The target is a META domain-containing protein from Demequina.

Target sequence: MAVTTRWIAASAAGLVLMMSGCSSSTAPDPVGTWGAADNANPQLILSSDGTVTGTDGCNTLNGNWTLEGDTVEFGPFASTRMACPDVDTWLANAVSATIDFDAMHLMDSTGAQLGTLDKQES

Starting nanobody, numbered sequentially along the chain: QVQLQESGGGLVQPGGSLRLSCSASGSTSSISSMGWYRQALGKQRELVANIFRSGNAIYIDSVKGRFTISRDNAKNMVYLQMNSLKPEDTAVYFCNAFVPSRGGRGPGDNYWGQGTQVTVSS

Co-folded model of the target and the binder:
């Protein structure tokens, strides 16, 4: 004789939230600082608003990021134009990346890897 | 410092399958990822699939669901299982290995095999 009471609000909403959290728990999080904050070291800072700032060790880099499946897409960076003869500015050529735990693997427009930036704890 | 040898190419009908193999020798402990690239006549080399030391794999959209990359860590081997082959998959397939620089300060090094021909034709 108990009327079906409750099914409702609590269990359905809670399960949806839990399932959403669980299904994204292993997904990479691109947001953060990648690469050491040293002079001449390459670094990218990815913000939750979809912006990227950083340095290739010589020039400031600016751009945007999106997550397309498992790949972070930047497209070409905007860059300042200083000359730094002893710095390899390889990061300026990156157009995409993949994230593997605490490593960001940067790739050029052909998909060939350029280098790797480690996530920073800040 | 890393040598790569491909095998398993050949002629196959549309809808057929091939399995490419690549063995790595030399300084293999520094390899962070291995992958397959292809170059069709008159075109630039493009990524097909890459697998990282972690086991994460990436694929270009045109091969997703048809191709599977895998690795055998004990034998320093990487494989590309190609199913449901199409004439558009006709190309020379190159094995690639990537060795990152320490700390991301300089670019990493890409190593390439000599290539193996895959031809999909009736």
């Amino acid at each position: 004789m108990a009327v079906t009471t409750r099914w409702i609000a609590a269990s359905a909403a809670g399960l949806v939230l839990m399932m959403s959290g669980c299904s994204s728990s292993t997904a990479p999080d691109p947001v953060g600082t990648w690469g050491a904050a040293d002079n001449a070291n390459p670094q990218l800072i990815l913000s939750s608003d979809g912006t990227v700032t950083g340095t290739d060790g010589c020039n400031t880099l600016n751009g945007n990021w999106t997550l397309e499946g498992d790949t972070v897409e930047f497209g070409p960076f905007a860059s300042t134009r200083m000359a730094c003869p002893d710095v390899d500015t390889w990061l300026a050529n990156a157009v995409s990346a993949t994230i593997d735990f605490d490593a960001m693997h940067l790739m050029d427009s052909t998909g060939a890897q350029l280098g790797t930036l480690d996530k920073q704890e800040s | 410092q890393v040598q790569l040898q491909e095998s398993g190419g050949g002629l196959v009908q549309p809808g057929g399958s091939l399995r490419l193999s690549c063995s790595a020798s030399g300084s293999t402990s520094s390899i962070s990822s291995m992958g397959w690239y292809r170059q069709a006549l008159g075109k630039q080399r493009e990524l097909v699939a890459n697998i990282f030391r972690s086991g994460n794999a990436i694929y270009i959209d045109s091969v997703k669901g048809r191709f599977t990359i895998s690795r055998d860590n004990a034998k320093n081997m990487v494989y590309l299982q190609m199913n449901s082959l199409k004439p558009e998959d006709t190309a020379v397939y190159f094995c690639n290995a990537f060795v990152p620089s320490r700390g991301g300060r300089g670019p990493g090094d890409n190593y390439w095999g000599q290539g193996t021909q895959v031809t999909v034709s009736s």

The structures and binding effects described here were estimated by a predictive model, and none was measured.

The first round made P107L in the binder's CDR3, where the proline rested against the target's D88 and W90. Compared with the starting design, the first reference, it was predicted to reduce affinity sharply. The model could not place the variant reliably, perhaps because the loop needed proline's rigid ring.

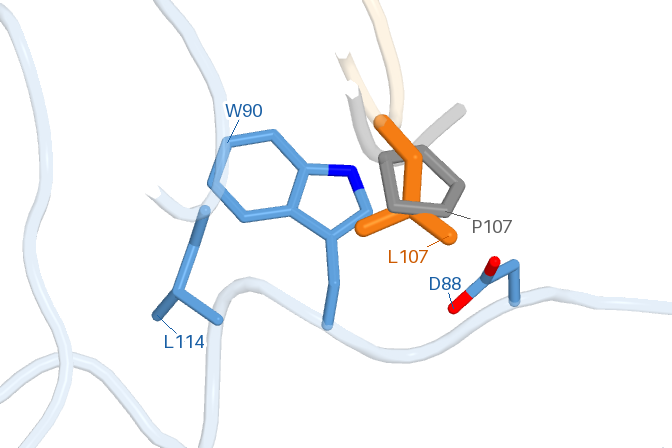
P107L near target D88, W90 and L114, with the old side chain gray, the new one orange and target residues blue. Here and below, any dashes link polar atoms that lie close in one sampled model; the text goes by what most predictions agree on, which may be fewer bonds.

N56K changed a CDR2 asparagine that hydrogen-bonded to the target's D100. With this mutation, predicted engagement was enhanced, and the variant became the reference. The lysine lay against target T98 and D100 and hydrogen-bonded to the backbone of I99. Its length probably let it cover more of this strand, and its positive charge may have suited the nearby aspartate.

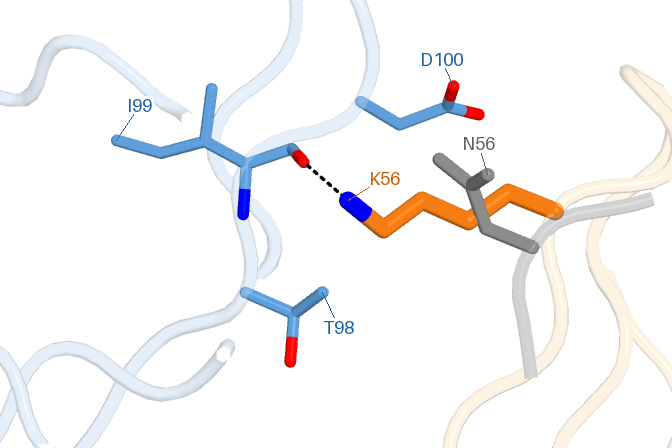
N56K with target T98, I99 and D100.

S54N replaced a CDR2 serine that hydrogen-bonded to target D100 and touched F101. Computed affinity was far lower than the reference's, and no dependable complex emerged. Asparagine can also donate hydrogen bonds, but it may have been too large for the site.

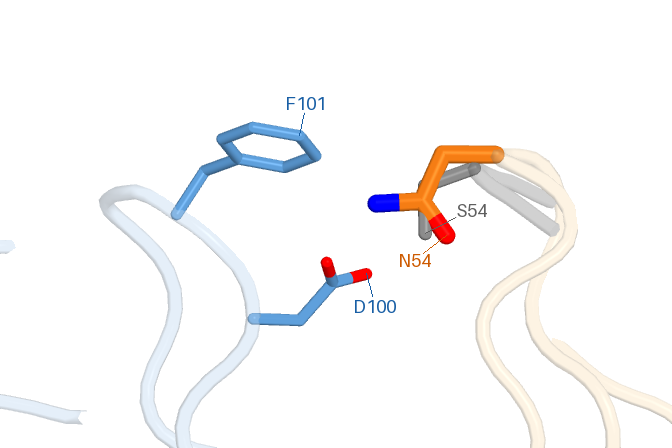
S54N, overlaid on the earlier pose, with target D100 and F101.

N110L altered a CDR3 asparagine that hydrogen-bonded to the backbone of target Q113. This binder was expected to engage much less tightly than the reference. Its position on the target was uncertain, plausibly because a leucine side chain cannot satisfy a polar backbone group.

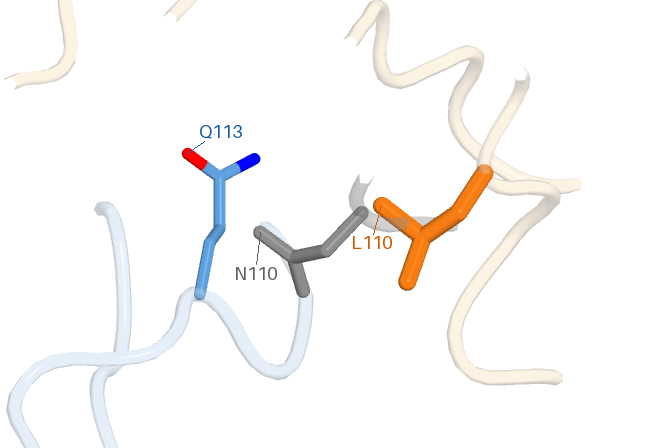
N110L with target Q113.

S54G returned to the serine beside target D100 and F101, and was predicted to reduce affinity. Glycine only grazed D100. Together with S54N, this suggested that the site needed a side chain both small and able to hydrogen-bond.

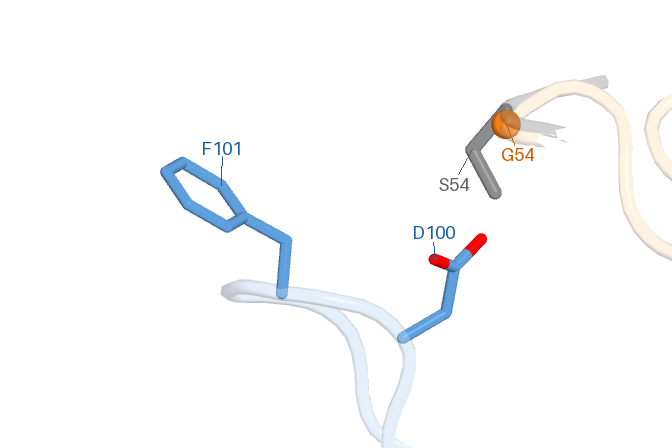
S54G with target D100 and F101.

F98N exchanged a CDR3 phenylalanine that lay across the target strand at Q113, L114 and G115. Modelled engagement was severely impaired, and the binder found no convincing placement. A small amide probably could not replace the ring's broad, flat surface.

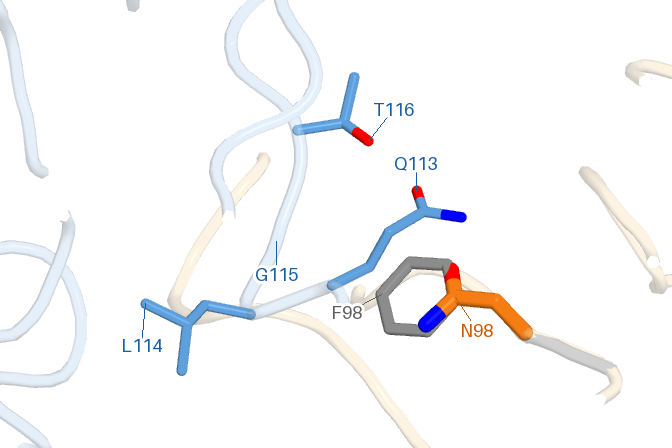
F98N, overlaid on the earlier pose, with target Q113 through T116.

P107N tried a polar residue in place of the proline against target D88 and W90. Predicted affinity was lower than the reference's. The asparagine still touched W90 but not D88, and binder R105 lost its backbone hydrogen bond to W90. Proline may therefore have been holding its neighbors in position.

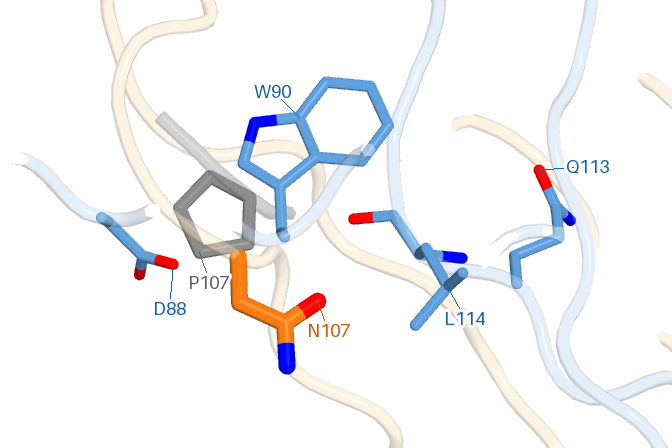
P107N with target D88, W90, Q113 and L114.

G108Q added a side chain to a CDR3 glycine whose backbone hydrogen-bonded to that of target L114. The variant was expected to bind far less tightly. Glutamine made no lasting contact, binder P107 left target D88 and W90, and binder R105 lost its bond to W90, although framework L47 gained contact with target G111. The loop likely depended on a close approach or backbone shape that glycine allows.

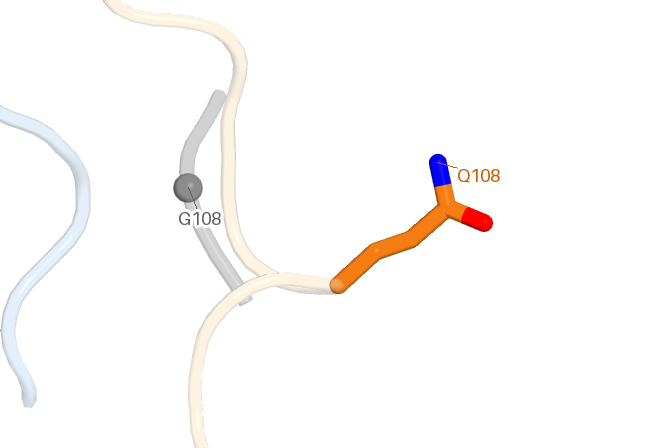
G108Q, with the old binder overlaid on the new pose and no target residue near enough to draw.

F98L+N110S changed both the ring over target Q113 through G115 and the amide bonded to the Q113 backbone. The pair was predicted to reduce affinity greatly. No reliable complex was obtained, and the loss could not be assigned to either mutation.

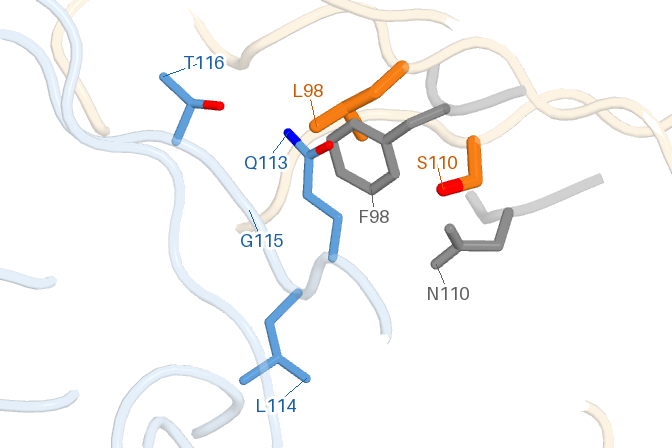
F98L+N110S with target Q113 through T116.

R105F replaced a CDR3 arginine that hydrogen-bonded to target N41 and the N39 backbone, and through its own backbone to W90. Predicted engagement was enhanced, making this the new reference. The phenylalanine occupied a different patch, against target A103, T116, L117 and D118. Binder G106 gained a backbone-to-backbone hydrogen bond with target T116, while binder P107 lost touch with D88. Closer pairing of the loop with this strand apparently outweighed the lost polar contacts.

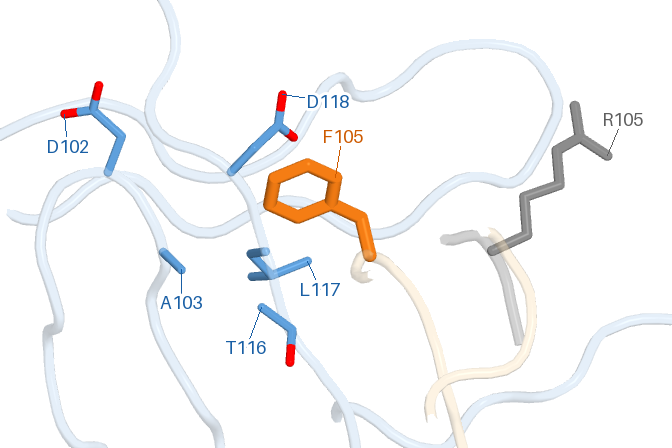
R105F, with the old binder overlaid on the new pose, near target A103 and T116 through D118.

P107I substituted the proline, which now touched only target W90. Computed affinity was far below the reference's, with no trustworthy binding arrangement. As with leucine, hydrophobicity alone seemed unable to stand in for proline's shape.

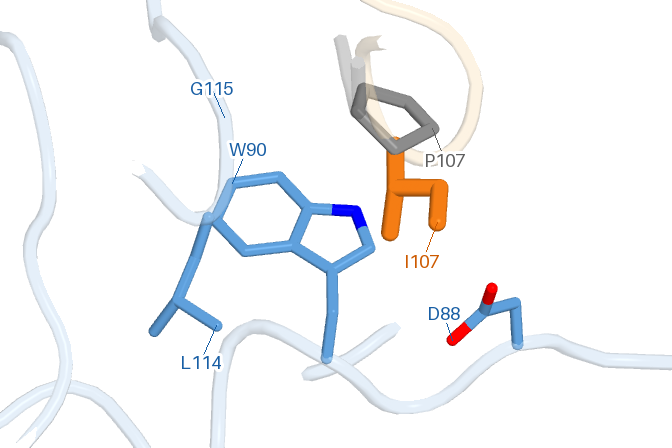
P107I with target D88, W90, L114 and G115.

F105M+P107E changed the phenylalanine on target A103 and T116 through D118, along with the proline on W90. This binder was expected to engage much less tightly. Methionine lay against target A40 and N41 instead, and binder G106 lost its bond to T116, although binder K56 gained contact with I99. Glutamate touched target W90 and L114 and bonded through its backbone to D88, but brought its negative charge close to that aspartate. Repulsion and loop rearrangement could both have contributed.

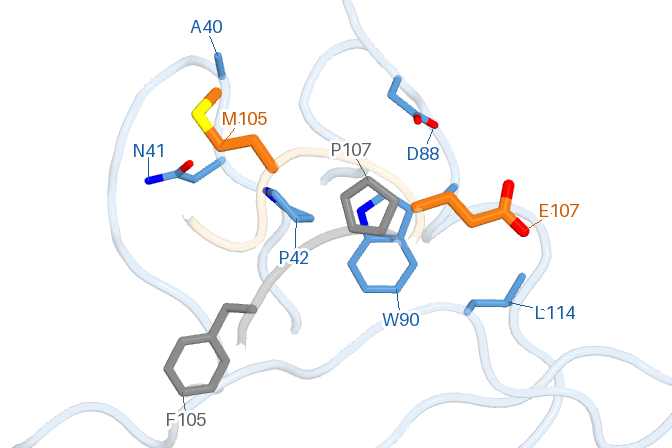
F105M+P107E, with the old binder overlaid on the new pose, near target A40, N41, D88, W90 and L114.

S101R+F105S combined a change at a CDR3 serine that had no stable target contact with another at the phenylalanine on target A103 and T116 through D118. The pair was predicted to enhance affinity and became the reference. Arginine formed a salt bridge with target D88, while the new serine touched L117 and hydrogen-bonded to the D118 backbone. Framework L47 also gained contact with target G111. Either the charge pairing or the serine's bond could have helped, since neither mutation was tested alone.

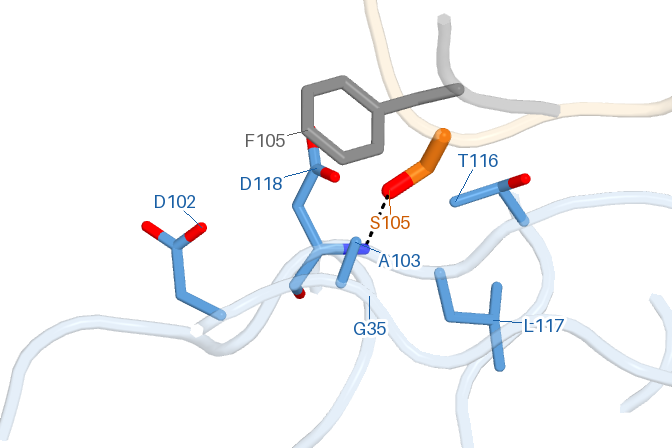
The F105S mutation with target A103 and T116 through D118.

F98W+G108E enlarged the ring on target Q113 and L114 and replaced the glycine paired with the L114 backbone. Modelled engagement was badly impaired, and the binder could not be positioned with confidence. The earlier G108Q result made losing glycine a plausible cause, leaving tryptophan's own effect unknown.

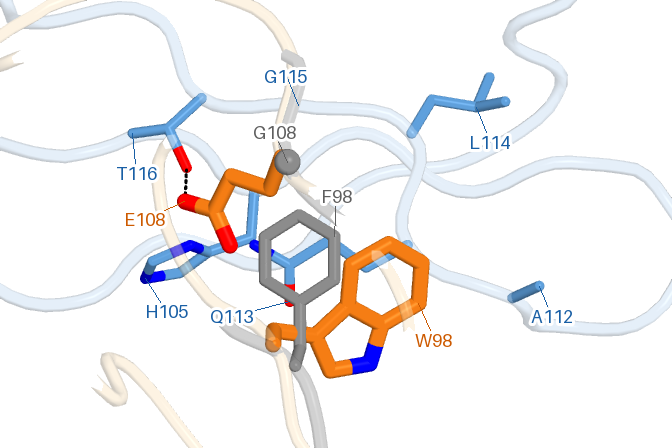
F98W+G108E with target H105 and A112 through T116.

F98H put a smaller, more polar ring in place of the phenylalanine on target Q113 and L114. Predicted affinity was similar to the reference's, which stayed unchanged. Histidine kept the Q113 contact but not the one with L114, suggesting that a flat ring against Q113 was enough.

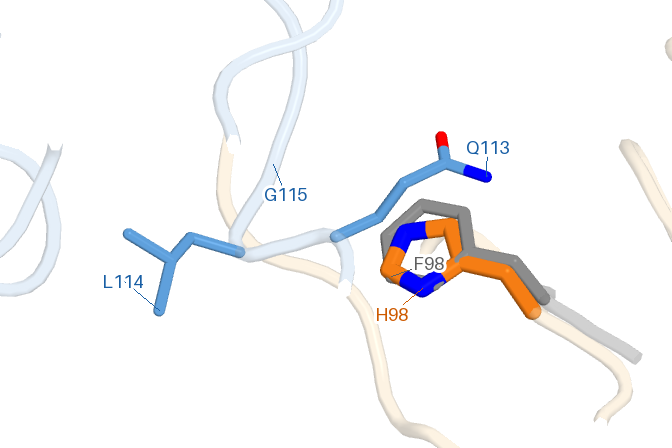
F98H with target Q113, L114 and G115.

F98I gave that same position over target Q113 and L114 a branched aliphatic side chain. The variant was expected to bind far less tightly than the reference. Isoleucine still touched Q113, binder N50 gained a hydrogen bond to it, and binder S54 touched target F101. These contacts did not explain the drop, but the contrast with histidine pointed to ring shape mattering more than hydrophobicity.

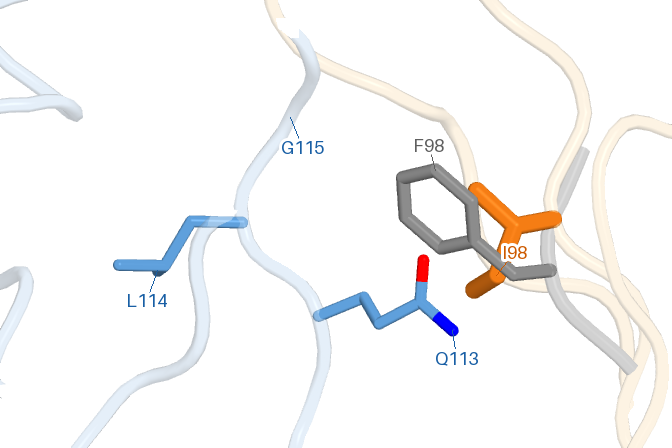
F98I with target Q113, L114 and G115.

S105Y+G106H changed the serine at target L117 and D118 and the glycine paired with the T116 backbone. The combination was predicted to reduce affinity markedly. Histidine kept the backbone bond and leaned on T116, but tyrosine lay against target N41, away from the strand. Losing the L117 and D118 contacts may have been costly, though the two mutations were not separated.

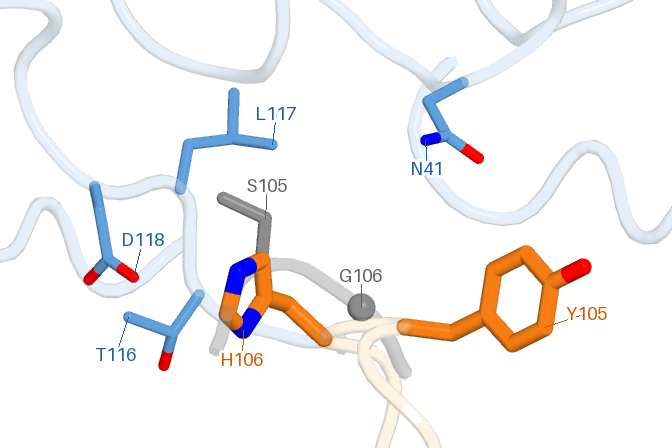
S105Y+G106H, with the old binder overlaid on the new pose, near target N41 and T116 through D118.

The best design carried N56K+S101R+R105S relative to the start, with position 105 having passed through phenylalanine. It was predicted to bind far better than the starting nanobody, and its interface was modelled with confidence.

Final sequence: QVQLQESGGGLVQPGGSLRLSCSASGSTSSISSMGWYRQALGKQRELVANIFRSGKAIYIDSVKGRFTISRDNAKNMVYLQMNSLKPEDTAVYFCNAFVPRRGGSGPGDNYWGQGTQVTVSS

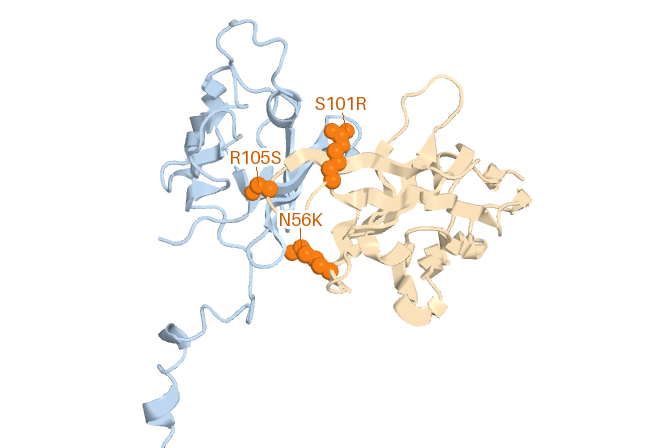
The final complex, with the target pale blue, the binder pale orange and side chains that differ from the start as orange spheres.

Overall, the predictions favored a CDR3 that followed the target strand from Q113 to D118 and satisfied its backbone. On the binder, that meant glycines at 106 and 108 pairing with target T116 and L114, N110 bonding to the Q113 backbone, and a flat ring, phenylalanine or histidine, at 98. Proline at 107 was preferred against target W90. Position 105 did best facing target L117 and D118, as phenylalanine or as serine accompanied by R101, which paired with target D88.

Around target T98 and D100, the predictions favored a small hydrogen-bonding serine at binder position 54 and a long, positive lysine at 56. Binder S33, Y37, F52 and I58 also held contacts throughout from starting to final design, but were never varied. The changes to avoid, by these predictions, were replacing the binder's P107, G108 or S54, putting leucine at 110, and using asparagine or isoleucine at 98. On weaker evidence from paired mutations, they also disfavored a negative charge near target D88 and combinations that left position 105 facing target N41.